Student: The target is Enhancer of rudimentary homolog from Naegleria, possibly just one domain of it: MSKGHSILLVQFEKSAQSRTYFDYESVSEMADGVCKLFERSLKKINSSKSKVQYSVADLHDWIDRLTDITCLTFKDAAYIPHDRDWIKKTVYNHLKKTVEKANKSNNNNN

The starting binder is a nanobody, numbered sequentially along its chain: QVQLVESGGGLVQAGGSLRLSCAASGFISSIIITHWYRQAPGKEREWVAAITTRGGYTHYADSVKGRFTISRDNAKNTVYLQMNSLKPEDTAVYYCNVLRFTSRPPGEQYWGQGTQVTVSA

Folding the sequences together gives this model.
Amino acid sequence: MSKGHSILLVQFEKSAQSRTYFDYESVSEMADGVCKLFERSLKKINSSKSKVQYSVADLHDWIDRLTDITCLTFKDAAYIPHDRDWIKKTVYNHLKKTVEKANKSNNNNN
Amino acid sequence: QVQLVESGGGLVQAGGSLRLSCAASGFISSIIITHWYRQAPGKEREWVAAITTRGGYTHYADSVKGRFTISRDNAKNTVYLQMNSLKPEDTAVYYCNVLRFTSRPPGEQYWGQGTQVTVSA
């Protein structure tokens, strides 16, 4: 129940004013949230499109450019901090699962 | 810097109730999580409850579920712990702790000085 509640702490730019945080119900929702934050940044570049295409490498490069990113997950009576590398792995696994589900739904053999 | 002041402790008979307060001042806009801990004499500090500032998510130790309620008054920057059906085992110094998001990951923790709760049989 209380397991897996996650707080994503992000500083987007050098300015301290760019610090914010997001609450998520689970690690899976946090991973999706990171992807959506990146997708939103891509939409600013490609303002005429409602959907964007990207690779995991694009996402990881974007995460590396963030001034700061940390995820806190609630486990065993504490919020446990997870660093940038853990977040990159977590979102990679999330995207991998998403692609695998989409391929199976379309009966597509990649 | 954040200052935390706990209040509301005291002596109460078993079955009674108390409401603890944790008032925060200073750089409070970046507080993301508030916890209550307690420590009985000769025992390790024990986590009791937590509340997130923005999302209102609450968490409780099994030993207090159903009896304690954590809540937040955003206008007063104060977190409360409503303690009902108190037992002698709840006797402890209760501490407020906050995590503040700063440039130093995962943030900085601040502690209050504690408030004594004594539950007599």

Where do they meet?

Tutor: Mostly on the target's strands, where I7, L9, Y21, L72, F74 and Y79 offer hydrophobic surface, alongside charged R19, D23 and loop residue E25. The nanobody uses all three CDR loops and framework residue W47. All the structures and binding outcomes here are computational predictions, not experimental measurements.

Student: What happens in the first round, with R54P and F101Y in the binder?

Tutor: The variant is expected to be a much weaker binder. Originally, R54 in CDR2 lies against target Y21 and hydrogen-bonds to its backbone, while F101 in CDR3 contacts target L9, R19 and T20. Proline lacks arginine's reach and tyrosine adds a polar hydroxyl, but the model finds no reliable placement, leaving the cause open.

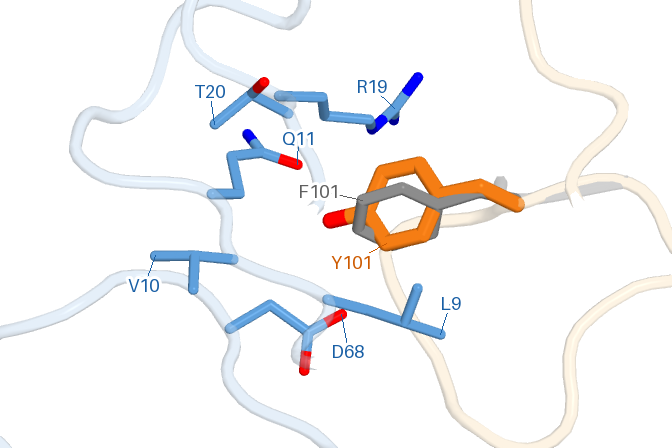
F101Y overlaid on the earlier pose near target L9, R19 and T20, with old side chains gray, new ones orange and target residues blue. Dashes in these pictures mark polar contacts in a single prediction; the discussion ignores those that don't recur across predictions.

Student: And T53I with R54N?

Tutor: Expect a far weaker binder, with no settled pose. T53 in CDR2 only grazes target Y21. Asparagine can hydrogen-bond, but may be too short to replace R54's contacts with that tyrosine.

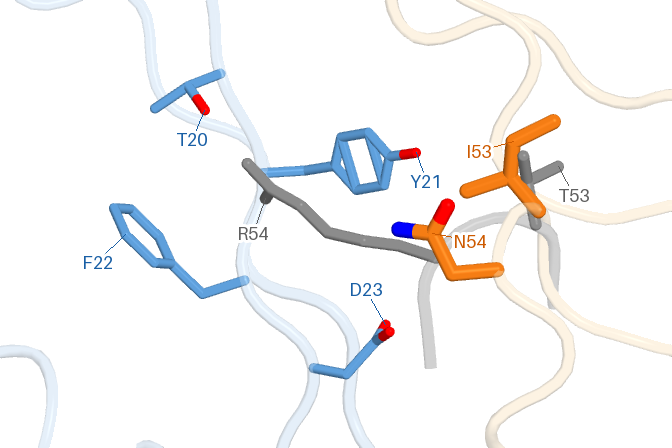
T53I and R54N overlaid on the earlier pose, near target Y21 and D23.

Student: What about I33R alone?

Tutor: That is expected to bind much more weakly. I33 in CDR1 rests on target I7 and Y79. Arginine's placement is uncertain, but burying a charge against these hydrophobic side chains would plausibly be costly.

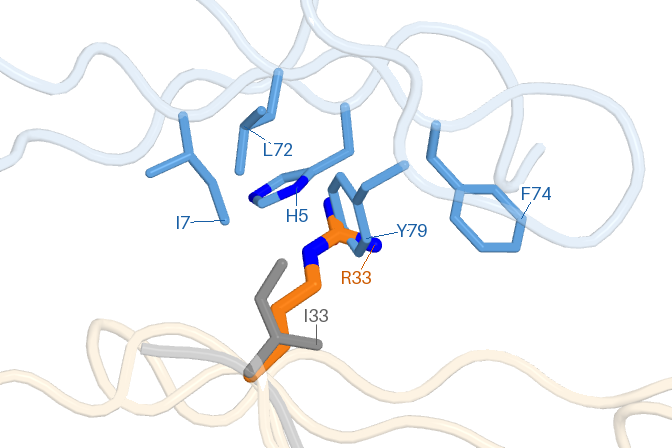
I33R overlaid on the earlier pose, near target I7 and Y79.

Student: How do T52D and Y57T fare in CDR2?

Tutor: They give what is expected to be a much weaker binder. T52 skims target H5, I7, D23 and Y79, and Y57 contacts H5 and hydrogen-bonds to E25. No dependable pose emerges. Aspartate might repel D23, and threonine might fall short of E25.

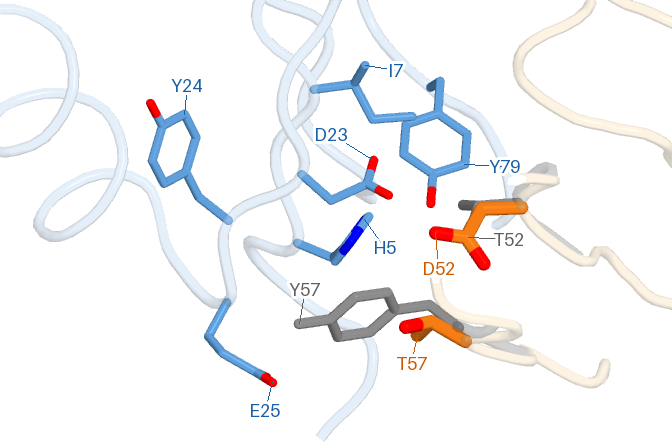
T52D and Y57T overlaid on the earlier pose, near target H5, D23 and E25.

Student: Next, R54H with F101L?

Tutor: Predicted binding is far weaker. Both side chains shrink where the originals lie against the target, at Y21 for R54 and at L9, R19 and T20 for F101. The new contacts are unresolved, and neither change can be blamed individually.

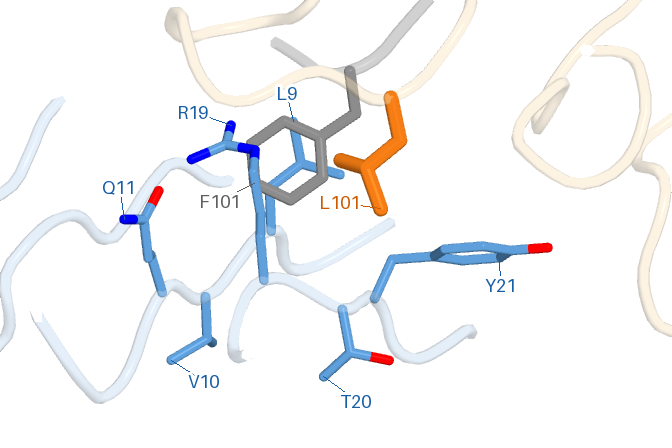
F101L near target L9, R19 and T20.

Student: I31Y with T52H?

Tutor: This pair is also expected to make a much weaker binder. I31 in CDR1 just brushes target Y21, and T52's contacts are equally light. The larger rings may not fit, though the model cannot place the variant well enough to tell.

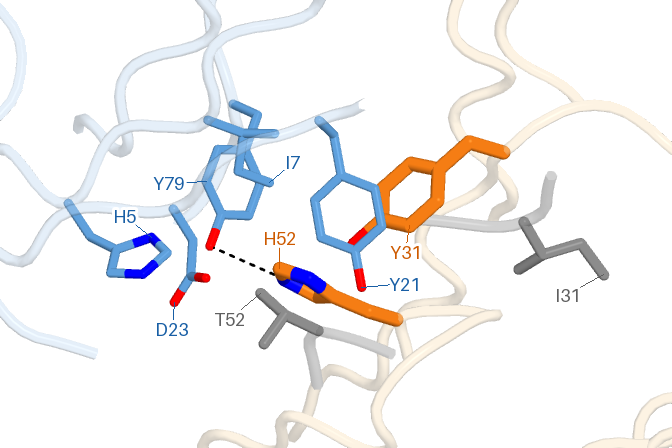
I31Y and T52H near target I7, Y21 and D23.

Student: What does F101R do by itself?

Tutor: It is expected to weaken binding greatly. The pose becomes uncertain, but a positive charge seems ill suited to a spot between the target's hydrophobic L9 and positive R19.

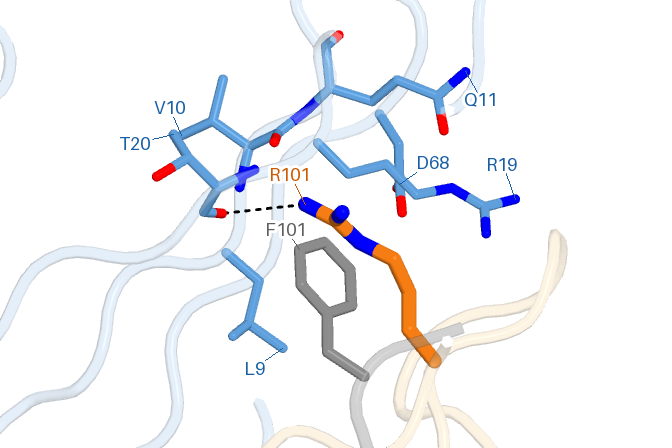
F101R near target L9, R19 and T20.

Student: And F101R together with P105T?

Tutor: Again we expect a much weaker binder, without a trustworthy pose. P105 in CDR3 lightly touches target D68 and T70. Threonine may loosen the loop, but it does not make up for the arginine.

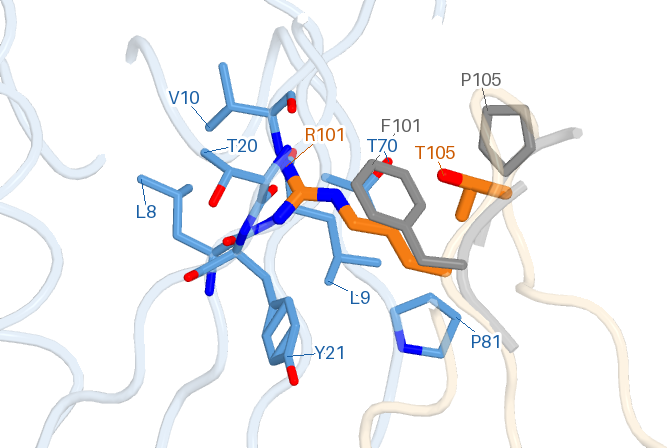
F101R and P105T overlaid on the earlier pose, near target L9, T20 and T70.

Student: What about F101L with S103D?

Tutor: A weaker binder is expected, though the drop is smaller than the earlier ones. S103 in CDR3 grazes target R19 and D68, so aspartate could meet both attraction and repulsion. With the pose unresolved, contacts cannot explain the result.

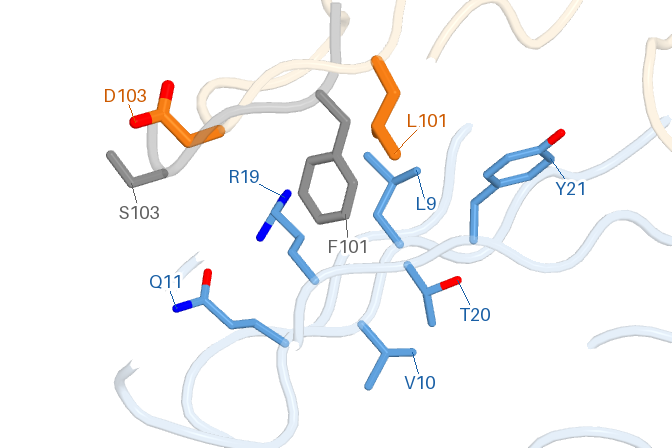
F101L and S103D near target L9, R19 and T20.

Student: How does I33F compare?

Tutor: It is expected to be a far weaker binder, with no clear placement. Phenylalanine keeps the position hydrophobic, so shape probably matters too. Like arginine, it may be too large for the space beside target I7 and Y79.

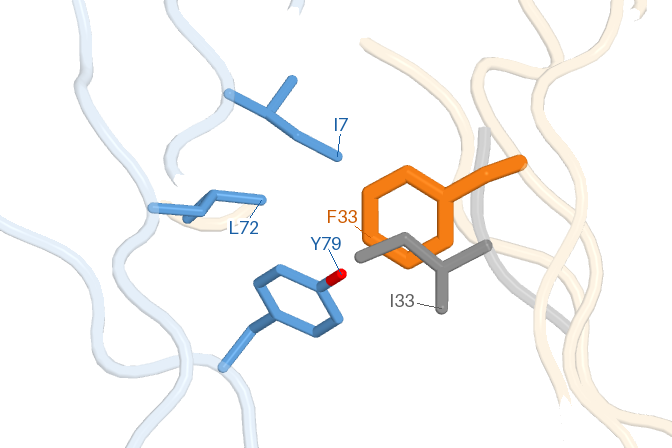
I33F near target I7, L72 and Y79.

Student: And S103L alone?

Tutor: Predicted binding falls sharply, and the pose is uncertain. A greasy side chain may suit the charged surroundings of target R19 and D68 poorly, but serine's faint contacts hardly explain so large a loss.

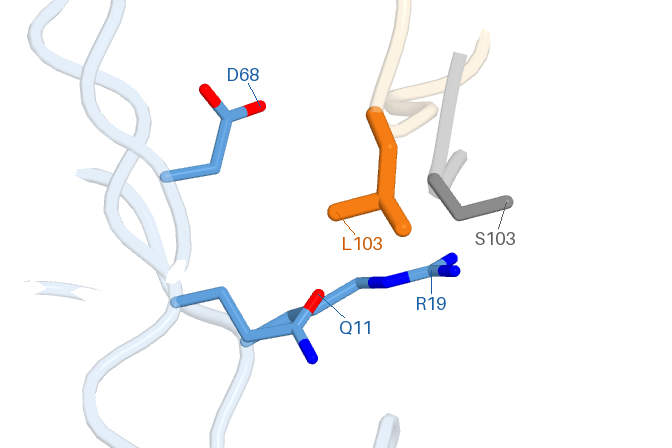
S103L near target Q11, R19 and D68.

Student: What comes of G55S with Y57K in CDR2?

Tutor: This is expected to be a much stronger binder, and it replaces the start as the working design. G55 offers target D23 only a backbone hydrogen bond, whereas S55 both hydrogen-bonds and packs against it. K57 keeps the contact with target H5 and turns tyrosine's hydrogen bond to E25 into a salt bridge. Binder T52 also settles against target Y79, while binder H59 leaves target S2. A hydroxyl and a positive charge plausibly complement this acidic patch, though their shares cannot be separated.

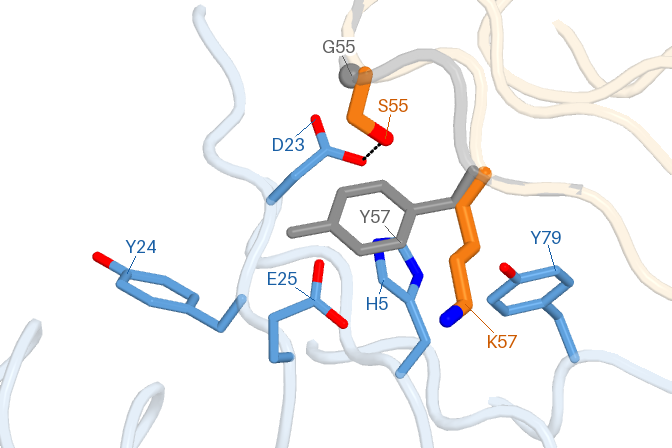
G55S and Y57K near target H5, D23 and E25.

Student: From there, F101H with S103L?

Tutor: Expect a much weaker binder than the working design. L103 gains packing on target R19, but H101 only skims L9, R19 and Y21. Binder P105 picks up target T70, while binder I32 and T52 lose target L9 and Y79, respectively. Polar histidine may fill the spot less well than phenylalanine, although S103L alone is already predicted to be unfavorable in the starting design.

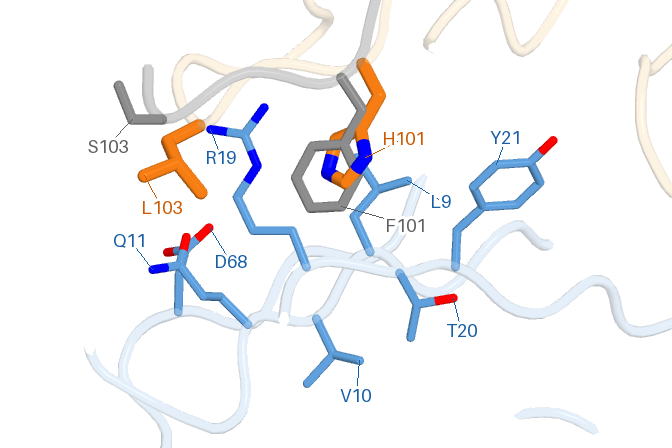
F101H and S103L near target L9, R19 and Y21.

Student: R54H with S103G?

Tutor: That variant is expected to bind far more weakly, and it has no dependable pose. Histidine may miss R54's bond to the target Y21 backbone, and glycine may slacken CDR3 near target R19.

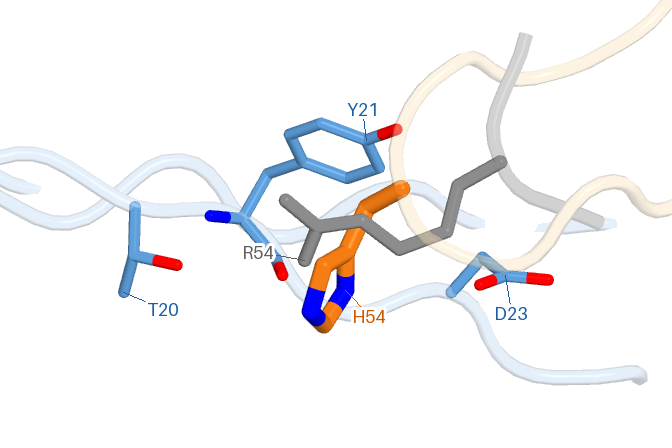
R54H near target T20, Y21 and D23.

Student: What about K57S with T102I?

Tutor: A much weaker binder is the prediction. Serine cannot form K57's salt bridge with target E25, a plausible cost. But T102 in CDR3, which brushes target R19, changes too, and the new contacts are unresolved.

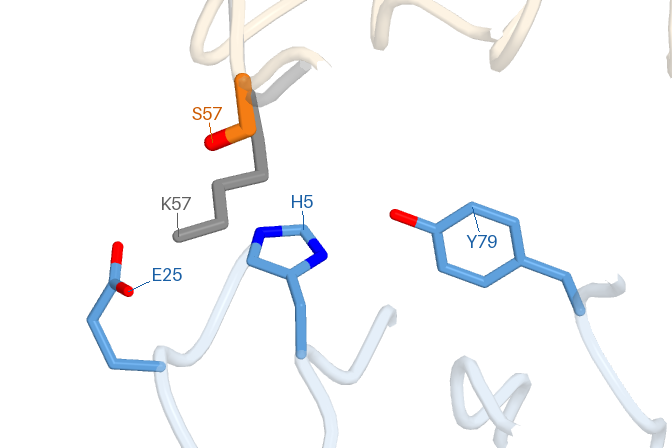
K57S overlaid on the earlier pose, near target H5 and E25.

Student: And G107A in CDR3?

Tutor: It is expected to be a stronger binder and joins the working design. Glycine has no steady target contact, and alanine only grazes L9 and L72, but the pose shifts. Binder H35 now packs against target F74 and hydrogen-bonds to Y79. Binder I33 trades target I7 and Y79 for M1, and binder I32 leaves target L9. Alanine restricts the backbone more than glycine, so the gain may come from reshaping the loop and reseating the nanobody.

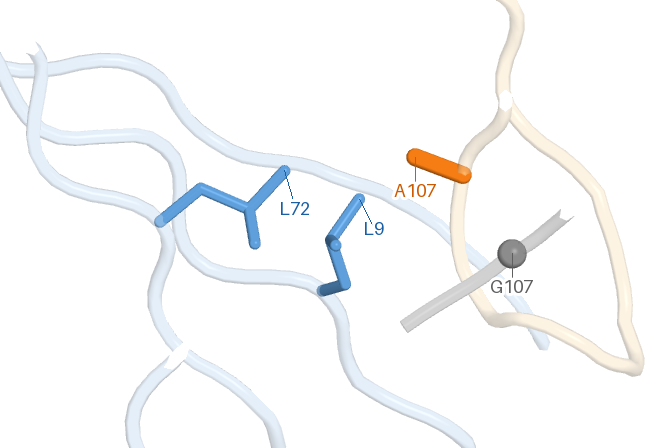
G107A near target L9 and L72.

Student: What does F101L with S103E do now?

Tutor: The result is expected to be a stronger binder, so both changes carry forward. In the shifted pose, F101 contacts target L9, R19, T20 and Y21, and leucine keeps all but L9. E103 packs against the target's helical A16, and the backbone of binder P106 gains a hydrogen bond to target R19. Glutamate may suit the nearby positive charge, though no salt bridge appears. F101L also features in two weaker predictions, so its value may depend on its partner change and the pose.

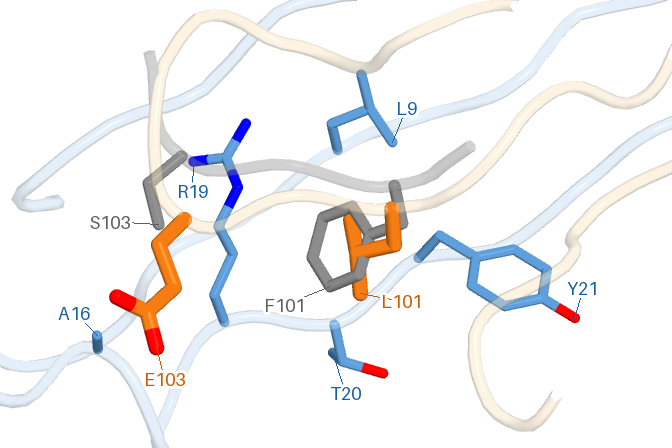
F101L and S103E near target A16, R19 and Y21.

Student: And E103W?

Tutor: We expect a weaker binder, so glutamate stays. Tryptophan exchanges target A16 for L9, V10, R19 and T20. Meanwhile, the binder's framework loses Y37's hydrogen bond to the target A77 backbone and W47's packing on F74 and A77. The bulky ring may gain local contact by tipping the framework away.

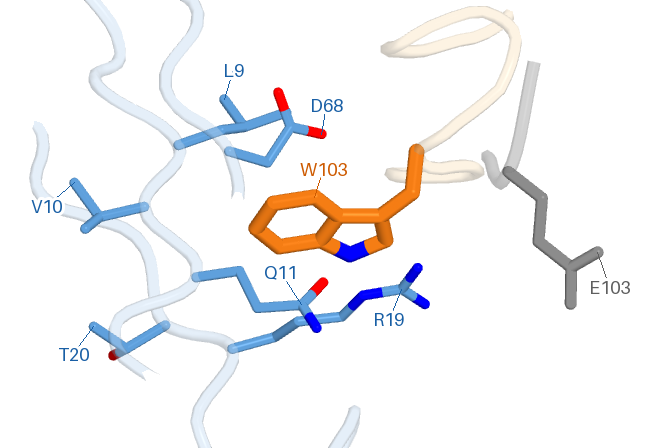
E103W near target L9, R19 and T20, with the old binder overlaid on the new pose.

Student: Which design comes out best overall?

Tutor: The one carrying G55S, Y57K, F101L, S103E and G107A, which has a confidently modeled interface and is expected to be a much stronger binder than the start: QVQLVESGGGLVQAGGSLRLSCAASGFISSIIITHWYRQAPGKEREWVAAITTRSGKTHYADSVKGRFTISRDNAKNTVYLQMNSLKPEDTAVYYCNVLRLTERPPAEQYWGQGTQVTVSA

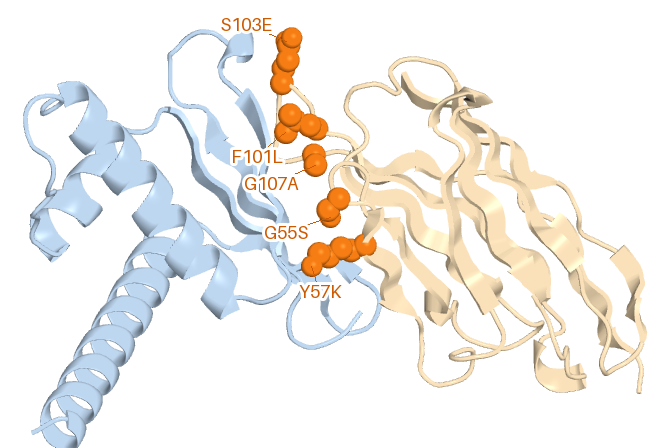
The final complex, with the target pale blue, the binder pale orange and side chains that differ from the start as orange spheres.

Student: So what does this target want from a binder?

Tutor: The predictions favor hydrophobic coverage of its strands, backed by hydrogen bonds. Binder I32 covers target I7 and Y21, L99 covers L72 and Y79, and P106 covers L9 and T70. Binder H35, Y37 and W47 hold the region around target F74, A77 and Y79.

In CDR2, they favor a long hydrogen-bond donor, R54, against target T20 and Y21, although it is never changed alone. Serine at 55 with lysine at 57 is favored near the target's acidic patch, but neither is a main contact in the final pose, where binder H59 bonds to target E25.

In CDR3, they favor a hydrophobic residue at 101, leucine when paired with E103, and a small alanine at 107, with the backbones of T102 and P106 bonding to target R19.

They disfavor arginine or phenylalanine at binder position 33, arginine at 101, and leucine or tryptophan at 103, where extra local contact can coincide with losses elsewhere.